The target is oxidized purine nucleoside triphosphate hydrolase from Sulfolobus: MYTCITLVLNKDKILMIYKKRGLGRGLFSFPGGKVEHGENGKECAIRELKEETMLIAKEVECAGKILFKVDGEDAETMEVYIVRKFEGIPMETDEAIPIWVNIDEIPYDKMWEDDKHWVPLVIEGRKIECEFYFSNNWEKFDGGSCIFK

The starting binder is an antibody Fv: VH: DVQLQESGPSLVKPSQTLSLTCSVTGDSISEGYWSWIRKFPGNRLEYMGYVKPRGSPYYNPSLKSRISITRDTSKNQYYLDLNSVTTEDTATYYCANLLGDYWGQGTLVTVSA VL: DIVLTQSPATLSVTPGNSVSLSCRASQSVEAMVHWYQQKSHESPRLLIKAASSRNSGIPSRFSGSGSGTDFTLSINSVETEDFGMYFCQQFKSSTDTFGGGTKLEIK

Co-folded model of the target and the binder:
């Protein structure tokens, strides 16, 4: 399964979503979702950002990719994007409430457990290739690693 | 329609373990964040901790040596164990999702000799 | 821990009048505050999410505002069913904390 995720940066703030529905409701995350048929990861990032926050990305930069393994098998490859230029104001949708968060105060304890291992690297401007491991059908985080430039 | 219901003893002796169950219908506990909150006499609310859809539970540091929150996804239930209770643990205990839009009815647990 | 201070502790109001309830955080929580109503013998009811987003099914007379450290719940034209306790909750820190509450009662 291929997915996209987008980190929108504005000065010392990052745009997060507070999820209202679905997997991880009550979780802080970033705009993203499944790559659709006939779509590449960059197109996914632009589409998902607009759908979840109403923002229109103007410049989109690839920041790397993450392989998730679950119970020893490849489960998801997520492409990571950065957006620093955009149009519009983030607006609440049926799926989420967008919230600007200071990058020094990102609430990692209310996020996916892998995020604290890669998000800081991307905020620093690094291009990443990470691999993370889960067991018991995503319920247990077993660690992982990142290579970065 | 999501519903949460607490169950367990209403009276626990000091030094024992308080054990509660939250039964959830209308939603899967394997998704989202599920919490325990208690309300003391005098209307003070305390956030105790939560289970995550992925990763280890989070516990309030003030309770960390005594608290355990676990779940059984096949029964769609999650649990609170609070060890070594004292009379100061007397409270109404609620289960709730972390978003806060679904709460159980609450169960009063009295800790008394 | 982030301390939330609610004021006033008790607010007496005649139905039909409007009120504002205050919640002040000991440090910035951005917009990460929820508001709850709790009536006697009931569980808390989520009114306002993330400072200003009205929860589904909540009447439009309820509104929230603020960011940073100062937050306000406003009730326009209070109705008799609105009497009870009101709590704010911050969800920025790893451990959520609640304010001490404001009791809204009939004057």
């Amino acid at each position: 399964m291929y997915t996209c995720i987008t980190l929108v940066l504005n000065k010392d703030k990052i745009l997060m979503i507070y999820k209202k529905r679905g997997l991880g409701r009550g979780l802080f995350s970033f705009p993203g979702g499944k790559v659709e048929h006939g779509e590449n990861g960059k197109e996914c990032a632009i589409r998902e950002l607009k759908e979840e926050t109403m923002l229109i990305a103007k410049e989109v930069e690839c920041a790397g990719k993450i392989l998730f393994k679950v119970d020893g098998e490849d489960a998801e490859t997520m492409e990571v994007y950065i957006v620093r230029k955009f149009e519009g104001i983030p607006m609440e949708t049926d799926e989420a409430i967008p919230i600007w968060v200071n990058i020094d105060e990102i609430p990692y304890d209310k996020m996916w457990e892998d995020d604290k291992h890669w998000v800081p690297l991307v905020i620093e401007g690094r291009k990443i290739e990470c691999e993370f491991y889960f067991s018991n059908n995503w319920e247990k985080f077993d660690g992982g690693s990142c290579i970065f430039k | 329609d999501v519903q949460l219901q607490e169950s367990g003893p209403s009276l626990v002796k000091p030094s024992q373990t308080l054990s509660l169950t939250c039964s959830v219908t209308g939603d899967s506990i394997s998704e989202g964040y599920w919490s325990w909150i208690r309300k003391f006499p005098g209307n003070r609310l305390e956030y105790m901790g939560y289970v995550k859809p992925r990763g280890s539970p989070y516990y309030n540091p003030s309770l960390k040596s005594r608290i355990s929150i676990t779940r059984d996804t096949s029964k769609n239930q999650y649990y609170l164990d609070l060890n070594s209770v004292t009379t100061e643990d007397t409270a109404t205990y609620y289960c709730a999702n972390l978003l806060g839009d679904y709460w159980g009815q609450g169960t009063l647990v009295t800790v008394s000799a | 821990d982030i301390v939330l201070t609610q004021s006033p502790a008790t607010l007496s109001v005649t139905p039909g009048n409007s009120v504002s309830l205050s919640c002040r955080a000991s440090q910035s929580v951005e917009a990460m505050v929820h508001w709850y109503q709790q009536k006697s013998h009931e569980s808390p009811r989520l009114l306002i999410k993330a400072a200003s987003s009205r929860n589904s099914g909540i009447p439009s007379r309820f509104s929230g505002s603020g960011s940073g450290t100062d937050f306000t719940l406003s009730i326009n034209s209070v109705e008799t069913e609105d009497f009870g306790m009101y709590f704010c909750q911050q969800f920025k820190s790893s451990t959520d904390t609640f304010g001490g509450g404001t009791k809204l009662e009939i004057k």

The site combines a hydrophobic patch (Tyr18, Phe28, Ile97, Ile99), a stretch around Arg25 and a charged loop from Glu105 to Asp114. Binder residues carry VH or VL, and unlabelled residues are the target's. Numbering is sequential along each chain. All structures and binding outcomes here come from computer prediction, not laboratory measurement.

Each step mutates the parent sequence, the best design so far, which changes only when predicted binding improves.

Problem: What does VL H34W do beside Tyr18?

Solution: Predicted binding is much weaker. VL His34 both packs against Tyr18 and hydrogen-bonds to it. Tryptophan keeps the packing and reaches Phe28 but loses the bond, and its bulk may crowd this spot.

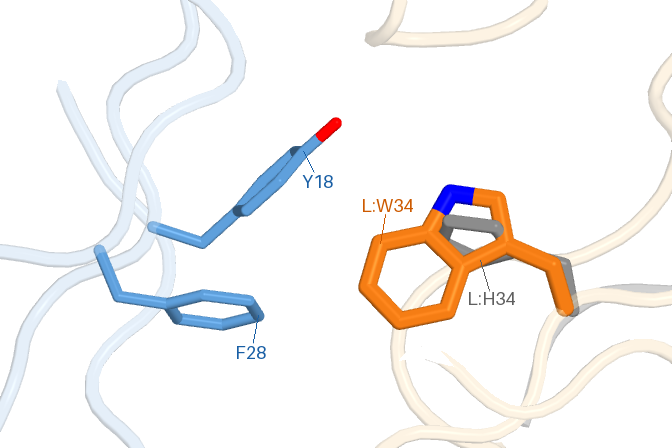
VL H34W with Tyr18 and Phe28; close-ups show the old side chain in gray, the new in orange and target residues in blue. In every panel, a dashed line is a polar contact in that particular model; only those that persist from model to model count as bonds in the text.

Problem: How does VH G55K + L99Q fare?

Solution: The pair is predicted to diminish binding sharply. In the parent sequence, VH Gly55 makes a backbone hydrogen bond with Glu139, and VH Leu99 lies against Tyr18, Lys20 and Gly26. The mutant cannot be placed reliably on the target, so contacts cannot tell us which mutation matters.

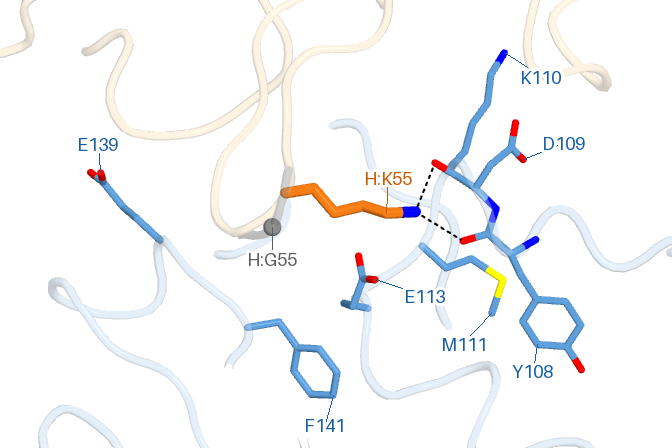
VH G55K with nearby residues including Glu113, Glu139 and Phe141.

Problem: What about VH G32S + G55V?

Solution: Predicted binding is about the same. VH Ser32 gains a hydrogen bond to the Arg25 backbone, while VH Val55 trades the Glu139 bond for packing on Glu113. VH Glu31 loses its salt bridge to Arg25, so gains and losses may cancel.

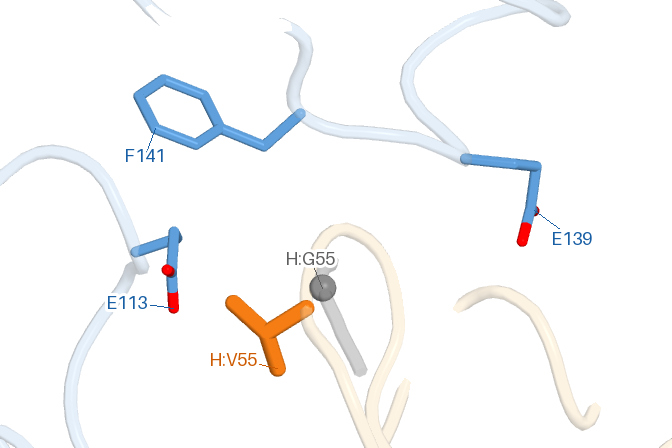
VH G55V with Glu113, Glu139 and Phe141.

Problem: What follows from VH L98M in CDR-H3?

Solution: Predicted binding is stronger, and the mutation is kept. Leucine only grazes Tyr18 and Gly26, whereas methionine packs on Gly26 and its backbone hydrogen-bonds to Tyr18. The flexible, unbranched side chain probably lets the loop settle closer.

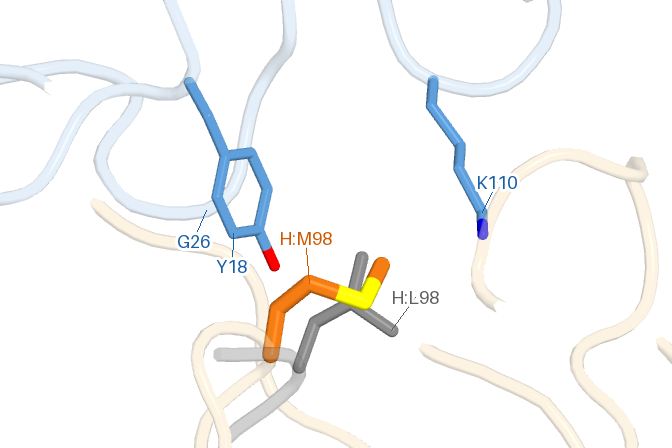
VH L98M with Tyr18, Gly26 and Lys110.

Problem: What happens with VH Y33W + VL E30Y?

Solution: This pair is predicted to boost binding and joins the parent sequence. VH Trp33 packs on Leu27 and Lys110, giving up the tyrosine's backbone bond with Arg25. VL Tyr30 forfeits a salt bridge to Lys13 but packs on Val101 and hydrogen-bonds to Glu105, which previously faced a like charge. Relieving that repulsion may help, though neither mutation is tested alone.

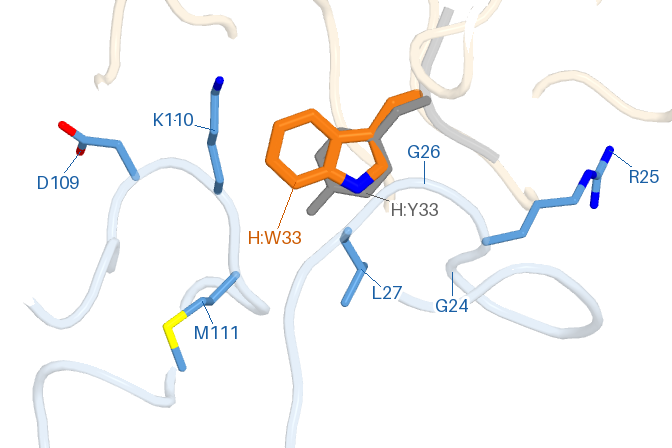
VH Y33W with residues including Arg25, Leu27 and Lys110.

Problem: Where does VH S56L + VL Y30R lead?

Solution: Predicted binding is far weaker. VH position 56 merely brushes Glu113 either way. VL Arg30 hydrogen-bonds to the Trp100 backbone, but loses the tyrosine's contacts with Val101, Asn102 and Glu105 and sits near the positive Lys13. Repulsion is a plausible cause, although the leucine may contribute.

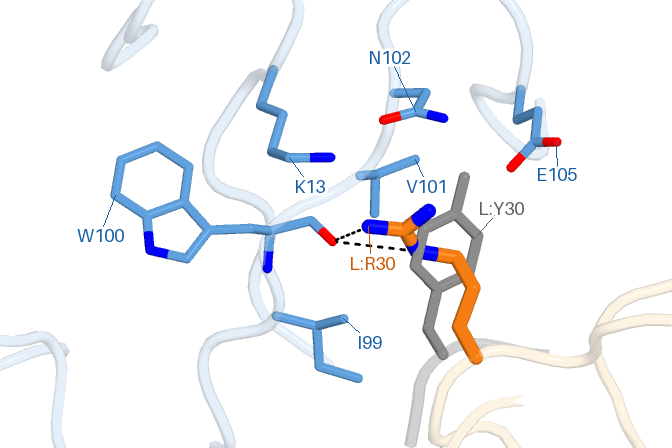
VL Y30R with residues including Lys13, Trp100 and Glu105.

Problem: What is the effect of VH L99I + VL S93D?

Solution: Predicted binding hardly moves. VH Ile99 shifts the packing from Tyr18 to Lys20, Arg25 and Gly26. VL position 93 bonds to Lys110 through its backbone, which aspartate does just as serine did.

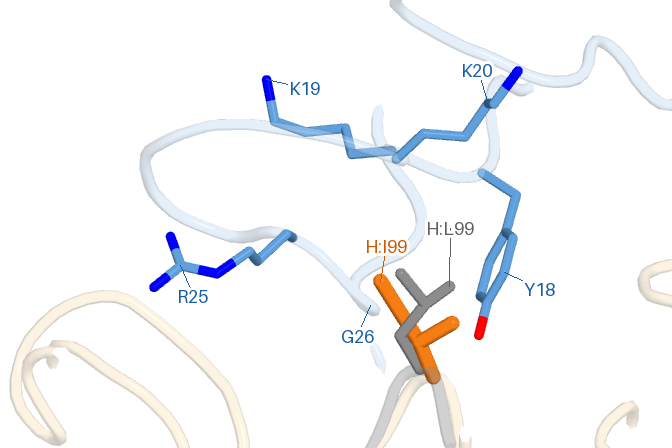
VH L99I with residues including Tyr18, Lys20, Arg25 and Gly26.

Problem: How does VH S30T + W33A play out in CDR-H1?

Solution: Predicted binding is stronger, and both mutations are carried forward. VH Thr30 makes only a faint new contact with Leu23. VH Ala33 gives up the tryptophan's packing on Leu27 and Lys110, but its backbone now bonds to that of Arg25, as does the backbone of VH Glu31. VH Lys52 and VH Pro53 take over Leu27. Removing bulk may let the backbones meet, though the two mutations are not separated.

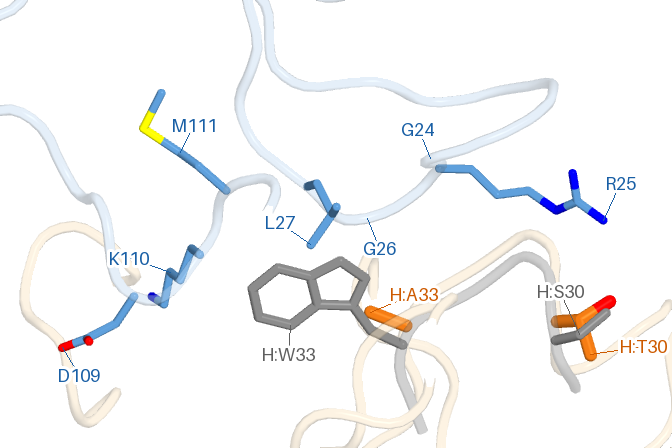
VH W33A and S30T with residues including Arg25, Leu27 and Lys110.

Problem: What comes of VL Y30N?

Solution: Predicted binding holds steady. Asparagine loses the tyrosine's packing and its hydrogen bonds to Asn102 and Glu105, leaving only light contacts. Between Lys13 and Glu105, being uncharged may matter more than being aromatic.

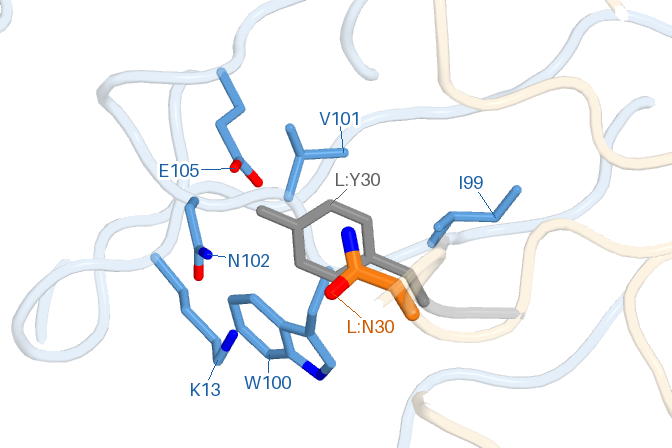
VL Y30N with residues including Lys13, Asn102 and Glu105.

Problem: What does VL F91I do on the hydrophobic patch?

Solution: Predicted binding is essentially unchanged. Isoleucine no longer reaches Ile99 but retains Tyr18, Phe28 and the backbone bond to Lys110. A hydrophobic side chain without a ring seems sufficient.

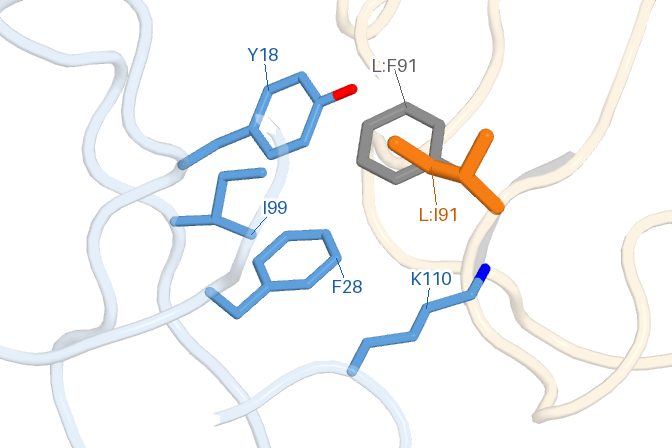
VL F91I with Tyr18, Phe28, Ile99 and Lys110.

Problem: And VH S28R + VL A50F?

Solution: There is no clear change in predicted binding. VH position 28 stays at the fringe of Arg25. VL Ala50 packs only on Ile97, while phenylalanine adds Tyr18, Phe28 and Ile99. However, VL Phe91 loses its packing on Tyr18, so the new ring may partly displace an existing contact.

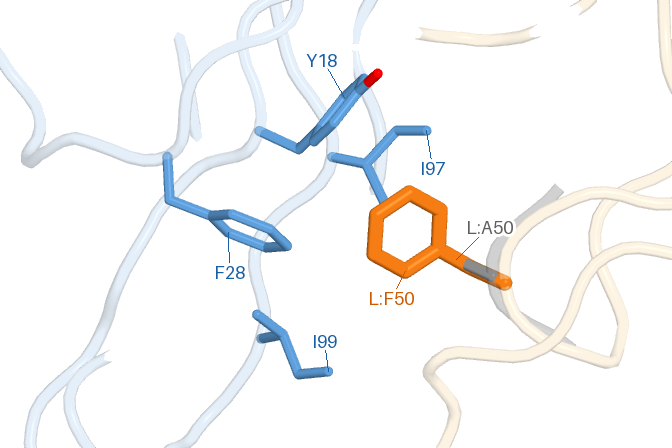
VL A50F with Tyr18, Phe28, Ile97 and Ile99.

Problem: How does VL A50M + S94R compare with the parent sequence?

Solution: The two are level in predicted binding. VL Met50 covers the same patch as the phenylalanine did, and VL Arg94 turns a hydrogen bond with Asp109 into a salt bridge. The contacts do not explain why these additions bring no gain.

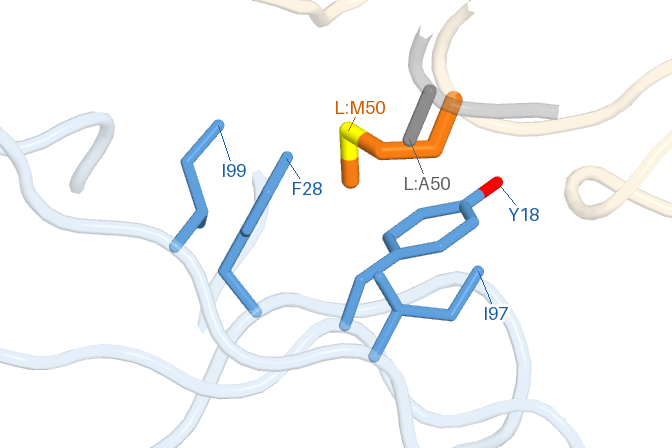
VL A50M with Tyr18, Phe28, Ile97 and Ile99.

Problem: What does VH D27N + G32E do around Arg25?

Solution: Predicted binding stays about where it was. VH Asn27 drops its salt bridge to Arg25, and VH Glu32 forms a new one. VH Glu31 and VH Ala33 lose their bonds to Arg25, while VH Ser56 gains hydrogen bonds to Glu113. Arg25 appears to accept an acidic partner from more than one position.

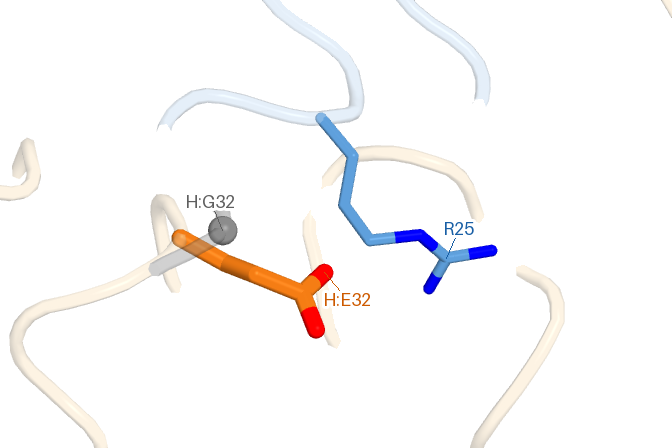
VH G32E with Arg25.

Problem: What results from VH Y58H + D101S?

Solution: Predicted binding is similar. VH His58 loosens the tyrosine's packing on Asp109, and VH position 101 has no lasting target contact before or after. Neither seems central to the interface.

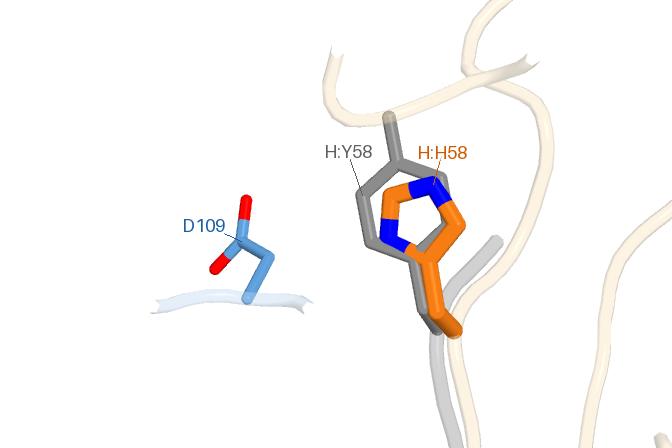
VH Y58H with Asp109.

Problem: What happens with VH P53E in CDR-H2?

Solution: The mutation is predicted to diminish binding. Proline packs on Leu27 and Trp112. Glutamate keeps Trp112 but exchanges Leu27 for Leu23 and a hydrogen bond to the Gly24 backbone. Meanwhile, VH Glu31 and VH Ala33 lose their backbone bonds to the Gly24–Arg25 stretch. A compact, nonpolar ring probably suits these hydrophobic neighbors better than a flexible acid.

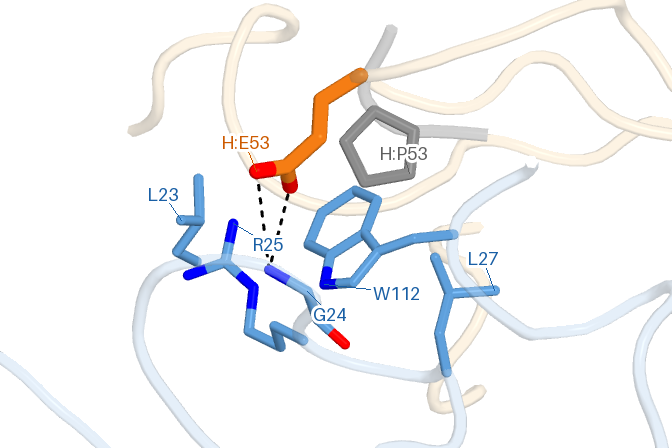
VH P53E with Leu23, Gly24, Arg25, Leu27 and Trp112.

Problem: What about VH E31Q + VL M32V?

Solution: Predicted binding shows little difference. VH Gln31 loses the Arg25 salt bridge and Leu23 packing but keeps both backbone bonds. The shorter VL Val32 holds Ile99 and releases Phe28. VH Asp27 still pairs with Arg25, which may make the second acid dispensable.

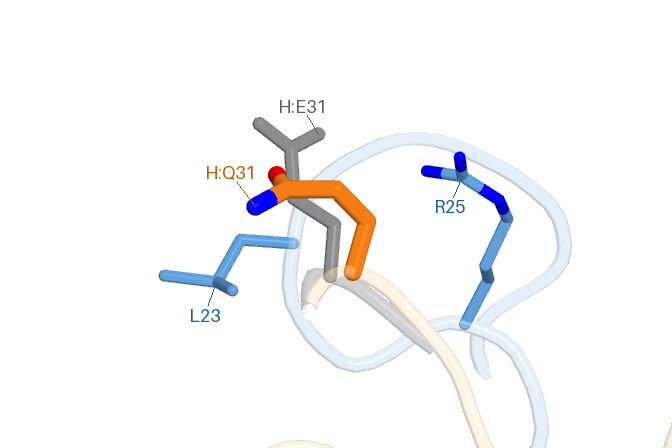
VH E31Q with Leu23 and Arg25.

Problem: What does VH S28N do?

Solution: Predicted binding is unaffected. Asparagine, like serine and arginine here, only skims Arg25, suggesting a tolerant edge position.

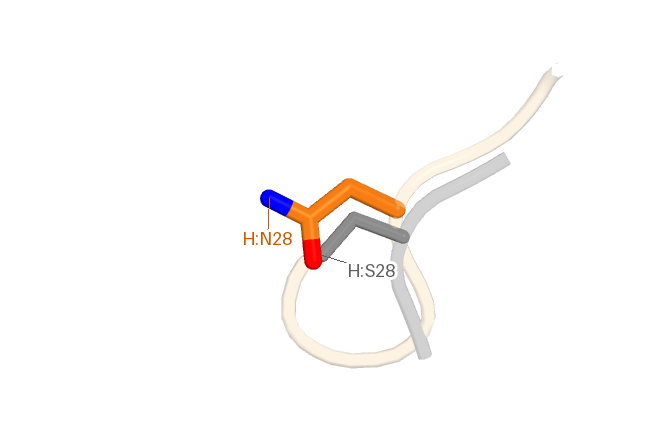
VH S28N, with no target residue near enough to draw.

The best design comes from step 8 and carries VH S30T + Y33A + L98M and VL E30Y. Its predicted binding is much stronger than the starting binder's, with a confidently modelled interface: VH: DVQLQESGPSLVKPSQTLSLTCSVTGDSITEGAWSWIRKFPGNRLEYMGYVKPRGSPYYNPSLKSRISITRDTSKNQYYLDLNSVTTEDTATYYCANMLGDYWGQGTLVTVSA VL: DIVLTQSPATLSVTPGNSVSLSCRASQSVYAMVHWYQQKSHESPRLLIKAASSRNSGIPSRFSGSGSGTDFTLSINSVETEDFGMYFCQQFKSSTDTFGGGTKLEIK

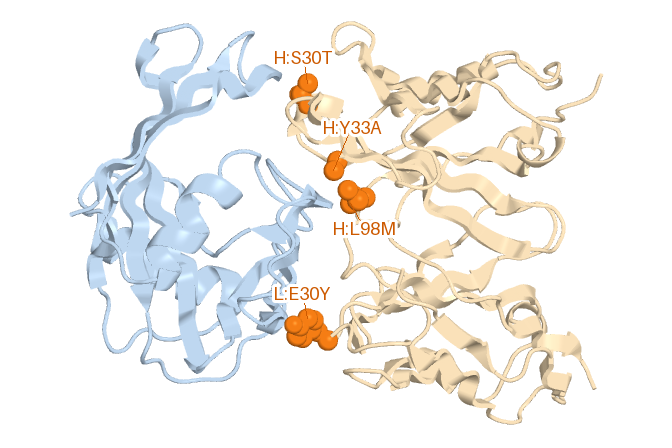
The final complex, with the target in pale blue, the binder in pale orange and side chains that differ from the start as orange spheres.

So what does this target want? Along Gly24 to Leu27, the predictions favor close backbone contact, with a small residue at VH 33, methionine at VH 98 and an acidic partner for Arg25. They favor proline at VH 53 against Leu27 and Trp112. The hydrophobic patch suits nonpolar side chains at VH 99, VL 32 and VL 91, though adding bulk at VL 50 brings no clear gain. Between Lys13 and Glu105, an uncharged VL 30 looks best.

The modelled interface also rests on salt bridges that no step tests directly: VH Lys52 to Glu113, VH Arg54 to Glu113 and Asp114, VH Arg71 to Glu139, VL Lys92 to Glu105, and VL Asp96 to Lys110. The predictions argue against tryptophan at VL 34, glutamate at VH 53, and the pairs VH G55K + L99Q and VH S56L + VL Y30R.